User: How can an antibody grip a largely helical surface where greasy side chains lie beside a charged aspartate and the exposed backbone at a helix end? My target is a DNA primase/nucleoside triphosphatase C-terminal domain-containing protein from Micrococcaceae, and my binder is an antibody Fv.

Target sequence: MTMSDYSRFISDCIAADAGEDHGLTDDELYGVYISWCALRRQIPEPCKAFWAAMAKLGFDERRRINRRYVRPGLRMTGPAAVDYILASRASLA

Starting binder: VH: QVQLVQSGAEVKKPGSSVKVSCKASGYTFDYFITNWVRQAPGQGLEWMGRIVLFFDTKDYNGKFKGRVTITADKSTSTAYMELSSLRSEDTAVYYCARSWSGLVGLDYWGQGTLVTVSS VL: DIVMTQTPLSLPVTPGEPASISCRSSKSVQFDDGYNILYWYLQKPGQSPQLLIYQASKRASGVPDRFSGSGSGTDFTLKISRVEAEDVGVYYCAQLLYFPVTFGGGTKVEIK

Model: It has to cover the nonpolar patches while giving any buried polar groups a partner. Here the site spans the helix carrying Ile34 and Leu39, the loop after it, and the helix from Pro79 to Ser88 with its tail. All structures and effects come from computer predictions, and none is measured.

H: and L: mark the binder's heavy and light chains, each numbered sequentially rather than by an antibody scheme. Unprefixed residues are the target's. Each step is compared with the parent sequence, the best design up to that point.

User: Does H:Thr57 to Ser lose or gain affinity relative to the parent sequence?

Model: Neither gain nor loss is predicted, so the parent sequence stays. Neither residue makes steady target contact from this CDR-H2 position, so removing a methyl group plausibly costs little. L:Leu97 and L:Tyr98 lose touch with Leu92, with no evident penalty.

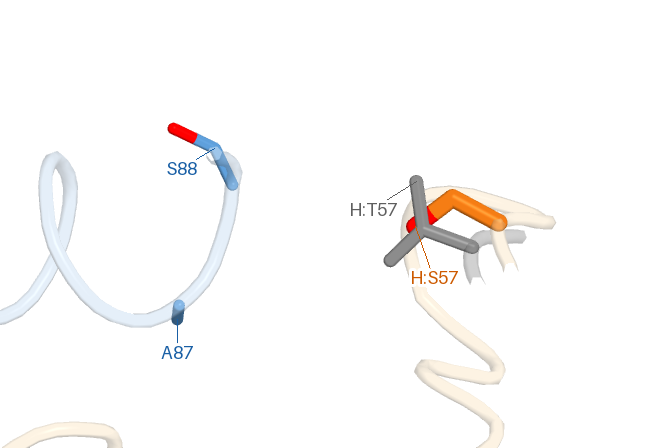
H:Thr57 to Ser near Ala87 and Ser88, with the old side chain gray, the new one orange and target residues blue. Here and below, any dashes link polar atoms that lie close in one sampled model; some don't hold up in repeat predictions, and the text doesn't count them.

User: Should I expect H:Arg50 to Met with L:Phe31 to Tyr to boost binding?

Model: No, expect a steep decline, with no reliable bound structure. In the parent sequence, H:Arg50 of CDR-H2 hydrogen-bonds to the backbone of Leu86, Ala87 and Arg89, while L:Phe31 of CDR-L1 rests on Val82 and Ile85. Methionine cannot donate those bonds, and tyrosine brings a hydroxyl to a greasy patch. Either could be responsible.

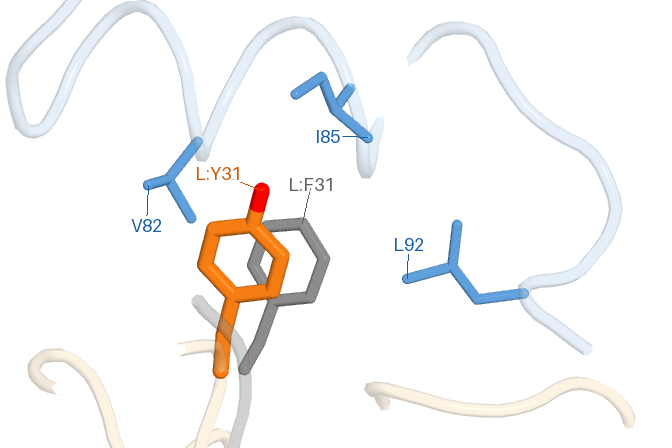
L:Phe31 to Tyr, overlaid on the parent's pose, with Val82, Ile85 and Leu92.

User: Does H:Val52 to Ile with H:Phe54 to Leu hurt binding?

Model: Yes, it is predicted to hurt badly, and the binder's placement becomes uncertain. In the parent's CDR-H2, H:Val52 only grazes Ala87, while H:Phe54 lies against Tyr30 and Ile34. Losing the flat ring may weaken that fit, or the larger isoleucine may crowd the loop.

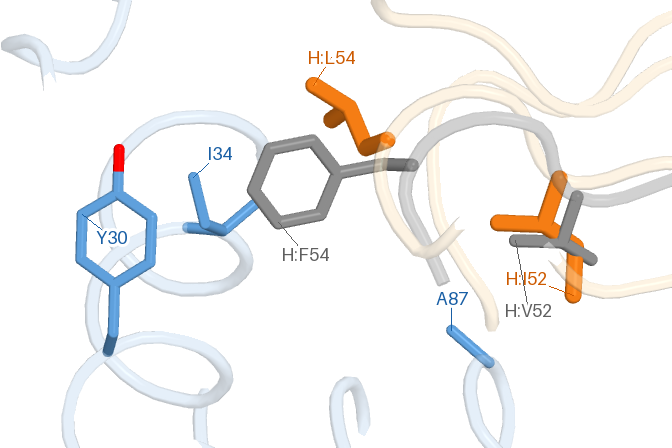
H:Phe54 to Leu and H:Val52 to Ile, with Tyr30, Ile34 and Ala87.

User: What's the binding verdict on H:Arg50 to Tyr with H:Ser101 to Lys?

Model: Unfavorable: much weaker predicted binding, and no dependable pose. Besides removing the arginine, this replaces the CDR-H3 serine that hydrogen-bonds to Asp83. Lysine could in principle pair with aspartate, but may be too long for a place that serine already reaches.

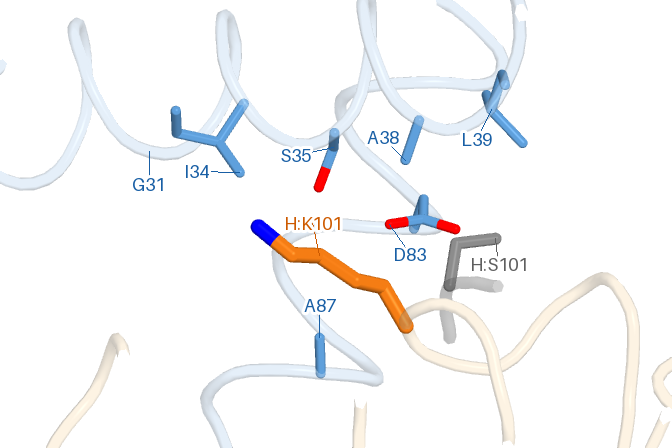
H:Ser101 to Lys, overlaid on the parent's pose, with Ile34, Ala38, Leu39 and Asp83.

User: Does H:Arg50 to Tyr by itself lose or gain affinity?

Model: It loses a great deal of predicted affinity, again without a trustworthy pose. This edit alone suffices for a collapse, so the previous step says little about the lysine. Backbone carbonyls at a helix end lack their usual partners and carry partial negative charge. Arginine can serve several at once, which a tyrosine hydroxyl probably cannot.

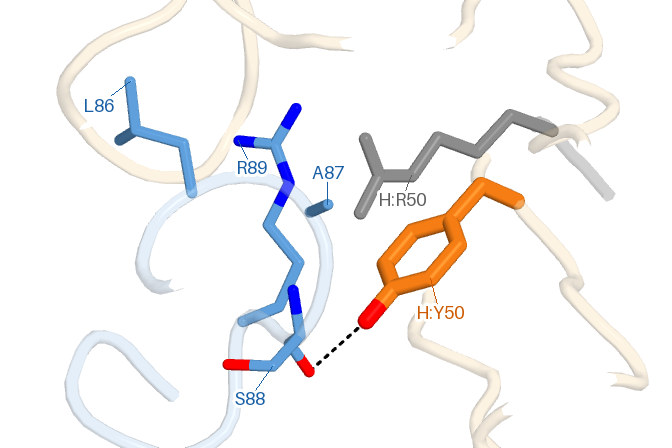
H:Arg50 to Tyr, with Leu86, Ala87, Ser88 and Arg89.

User: Should I expect H:Arg50 to Gly to boost binding?

Model: No, expect a sharp decline, with no settled binding position. Glycine has no side chain to clash or to donate hydrogen bonds. That suggests the trouble lies in losing arginine's grip on the helix end, beyond any crowding from tyrosine.

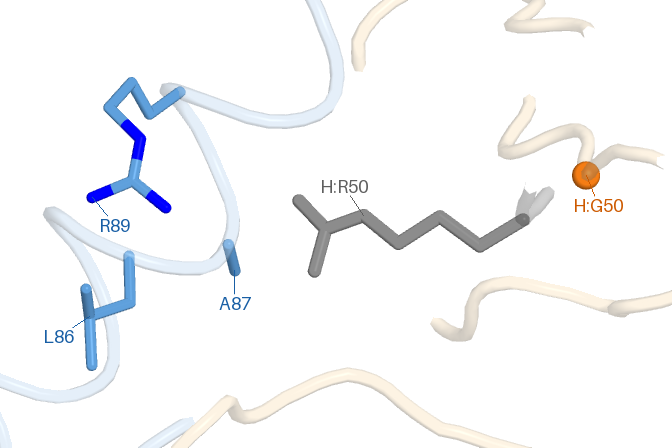
H:Arg50 to Gly, with Leu86, Ala87 and Arg89.

User: Does H:Arg50 to Lys with L:Tyr35 to His hurt binding?

Model: Yes, modelled binding suffers greatly, and no convincing complex emerges. Lysine keeps the charge but lacks arginine's broad, flat array of donors. Histidine is smaller and more polar than the CDR-L1 tyrosine covering Pro79 and Val82. Charge alone may be insufficient at H:50, though the second edit leaves that unproven.

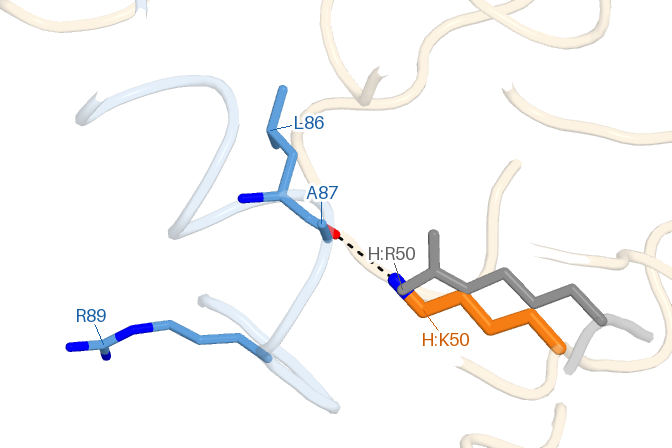
H:Arg50 to Lys, with Leu86, Ala87 and Arg89.

User: What's the binding verdict on L:Phe31 to Leu?

Model: Unfavorable: weaker predicted binding. The ring covers Val82 and Ile85, whereas leucine merely brushes Val82, so reach seems to matter as well as greasiness. The light chain's contacts with Leu92 also go, but they do so in the neutral H:Thr57 to Ser step too.

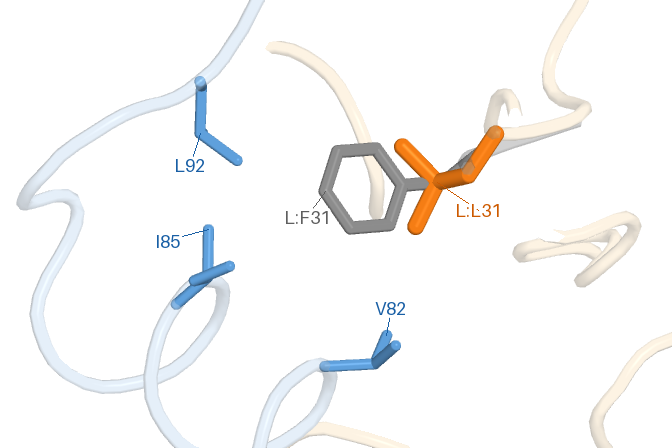
L:Phe31 to Leu, with Val82, Ile85 and Leu92.

User: Does H:Ser101 to Ile lose or gain affinity?

Model: It loses affinity in the prediction. The hydrogen bond to Asp83 disappears, and isoleucine only skims Asp83, Leu86 and Ala87. Nearby, H:Leu103 comes away from Leu86. The likely cost is giving up a partner for the carboxylate with little packing in return.

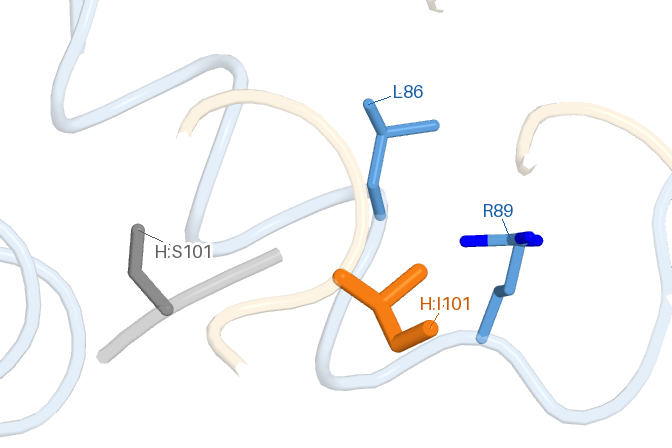
H:Ser101 to Ile, with the old binder overlaid on the new pose, beside Leu86 and Arg89.

User: Should I expect H:Val104 to Leu to boost binding?

Model: Yes, a boost is predicted, and this becomes the parent sequence. Valine makes no lasting contact from this CDR-H3 position, but the longer leucine reaches Leu39 and Arg41, whose side chain has a nonpolar stem. That added packing probably explains the gain, which comes despite L:Leu97 and L:Tyr98 leaving Leu92.

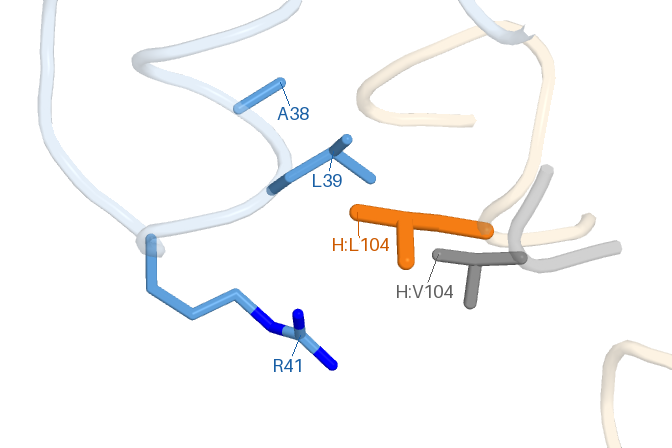
H:Val104 to Leu, with Ala38, Leu39 and Arg41.

User: Does H:Leu103 to Asn hurt binding?

Model: Yes, it is expected to hurt severely, and no credible pose remains. This CDR-H3 leucine sits between the helices, against Leu39, Val82, Asp83 and Leu86, while its backbone hydrogen-bonds to Asp83. Asparagine is similar in size but polar, so it presumably makes a poor plug for this mostly greasy groove.

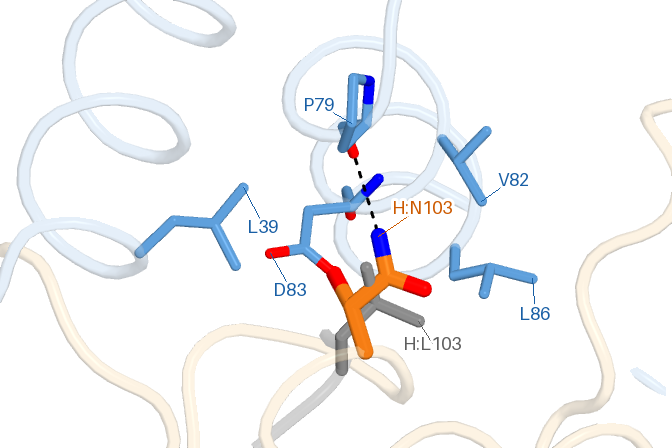
H:Leu103 to Asn, with Leu39, Pro79, Val82, Asp83 and Leu86.

User: What's the binding verdict on H:Thr57 to Lys?

Model: Favorable: stronger predicted binding, so the lysine joins H:Leu104 in the parent sequence. It reaches just far enough to graze Ser88, which neither threonine nor serine steadily does, and H:Trp100 gains contact with Ile43. A positive charge may suit the nearby helix end, but these contacts do not clearly explain the gain.

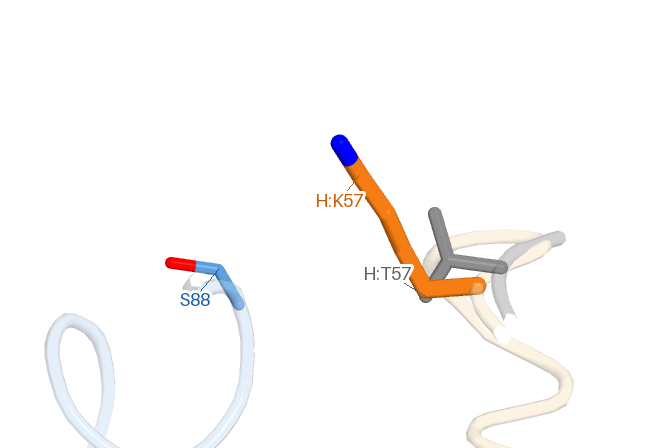
H:Thr57 to Lys, with Ser88.

User: Does H:Phe54 to Tyr with H:Gly102 to Val lose or gain affinity?

Model: It gains predicted affinity, and both edits enter the parent sequence. Tyrosine keeps the ring against Ile34. In CDR-H3, valine preserves glycine's backbone hydrogen bond to Asp83 and adds packing against Leu86 and Ala87, while H:Leu103 gives up Leu86. Filling that space is a plausible source of the gain, but neither edit is tested alone.

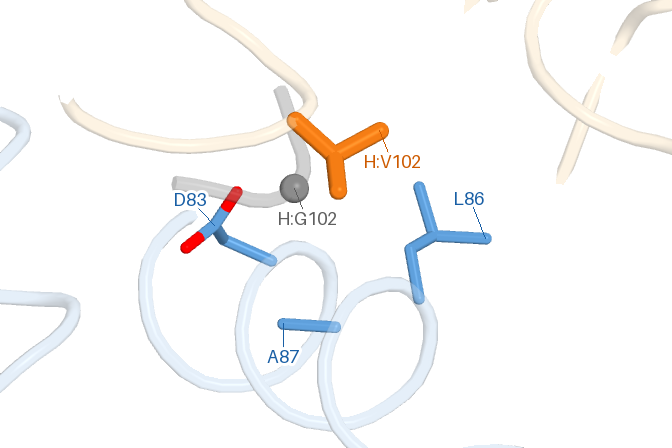
H:Gly102 to Val, with Asp83, Leu86 and Ala87.

User: Should I expect H:Trp100 to Met with H:Val102 to Asn to boost binding?

Model: No, expect a large decline. The CDR-H3 tryptophan spans Ala38, Arg41, Gln42 and Ile43, while methionine keeps only Ala38 and Arg41. Asparagine retains valine's contacts and adds a hydrogen bond to the Leu86 backbone. Elsewhere, H:Tyr31 shifts from Ile43 to Ile34, and Arg41 loses both H:Leu104 and a hydrogen bond from L:Tyr54. A loosened hold on the target's loop may be the cause, though burying a polar amide could also cost.

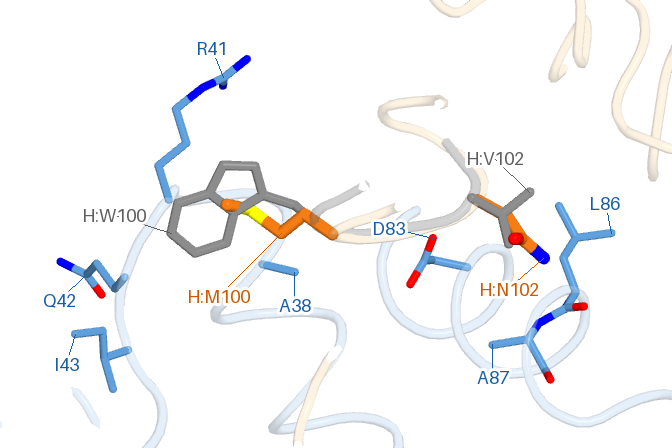
H:Val102 to Asn and H:Trp100 to Met, with Ala38, Arg41, Gln42, Ile43, Asp83, Leu86 and Ala87.

User: Does H:Arg50 to Tyr hurt binding in the current parent sequence?

Model: Yes, it hurts predicted binding badly here too. A pose survives, but the hydrogen bonds to the Leu86 and Ala87 backbone vanish and tyrosine finds no steady partner. Contacts with Ile43 and Ile85 slip as others form with Ile34, Leu86 and Ser91. The accumulated edits apparently cannot compensate for the arginine.

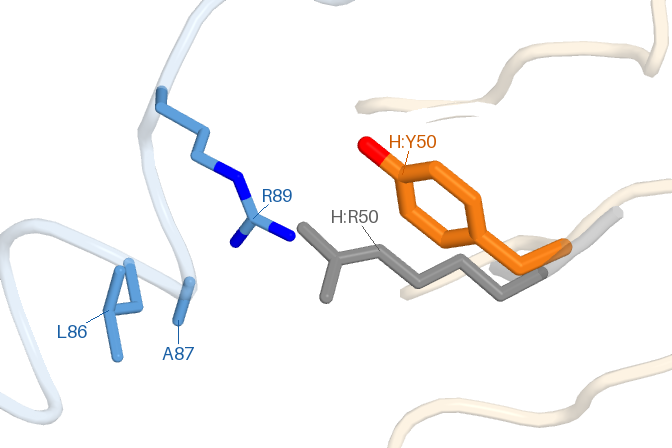
H:Arg50 to Tyr, with Leu86, Ala87 and Arg89.

User: What's the binding verdict on H:Thr28 to Asn with H:Trp100 to Tyr?

Model: Unfavorable: far weaker modelled binding. At H:28 in CDR-H1, both residues scarcely reach Ile43. Tyrosine keeps only Arg41 of tryptophan's partners. H:Tyr31 also leaves Ile43, H:Leu104 leaves Arg41 and L:Phe31 leaves Ile85, while H:Lys57 picks up Arg89 and Ala90. The contacts point toward the smaller ring as the problem, although the edits are not separated.

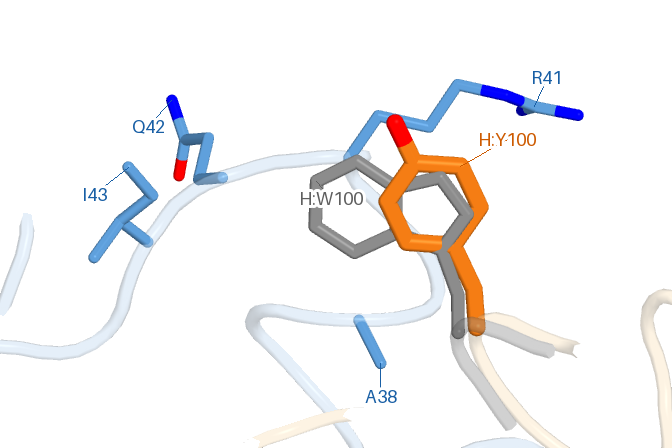
H:Trp100 to Tyr, with Ala38, Arg41, Gln42 and Ile43.

User: Does H:Phe32 to Ser with H:Leu103 to Lys lose or gain affinity?

Model: It loses much of its predicted affinity. Serine gives up the CDR-H1 ring's contact with Ile43. Lysine keeps Leu39, Asp83 and the backbone hydrogen bond, but loses Pro79 and Val82 and shows no salt bridge to Asp83. H:Trp100 also slips off Arg41 and Gln42. Both edits remove nonpolar packing, and either may drive the loss.

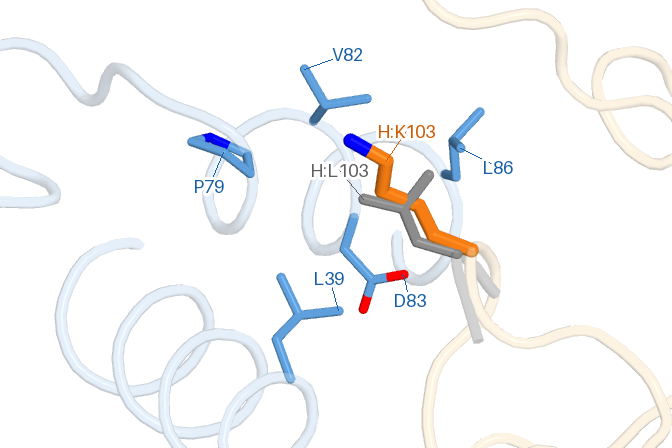
H:Leu103 to Lys, with Leu39, Pro79, Val82, Asp83 and Leu86.

User: Which design comes out best?

Model: The one combining H:Phe54 to Tyr, H:Thr57 to Lys, H:Gly102 to Val and H:Val104 to Leu. It is predicted to bind far better than the start, with a confidently modelled interface.

Final binder: VH: QVQLVQSGAEVKKPGSSVKVSCKASGYTFDYFITNWVRQAPGQGLEWMGRIVLYFDKKDYNGKFKGRVTITADKSTSTAYMELSSLRSEDTAVYYCARSWSVLLGLDYWGQGTLVTVSS VL: DIVMTQTPLSLPVTPGEPASISCRSSKSVQFDDGYNILYWYLQKPGQSPQLLIYQASKRASGVPDRFSGSGSGTDFTLKISRVEAEDVGVYYCAQLLYFPVTFGGGTKVEIK

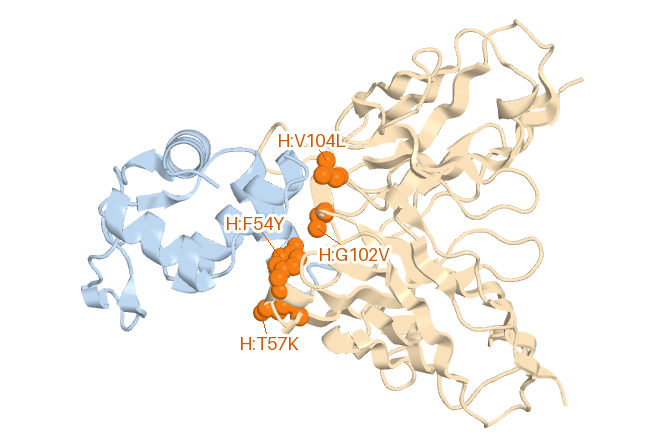
The whole final complex, with the target pale blue, the binder pale orange and side chains that differ from the start as orange spheres.

User: What does this target want from a binder?

Model: The predictions favor arginine at H:50 to hydrogen-bond the backbone at the helix end, and a small donor such as H:Ser101 for Asp83, supported by the backbone of H:102 and H:103. Around these polar anchors they favor nonpolar side chains with enough reach: H:Leu103 between the helices, H:Leu104 against Leu39 and Arg41, and L:Phe31 over Val82 and Ile85. Lysine at H:57 also helps, for less clear reasons.

With less certainty, because the evidence comes from paired edits, they favor tryptophan at H:100 across the Ala38 to Ile43 stretch, valine at H:102 against Leu86 and Ala87, and an aromatic ring at H:54 against Ile34. They argue against replacing H:Arg50, trading H:Ser101 for a greasy residue, putting polar groups at H:103, or shrinking the rings that cover the target's nonpolar patches.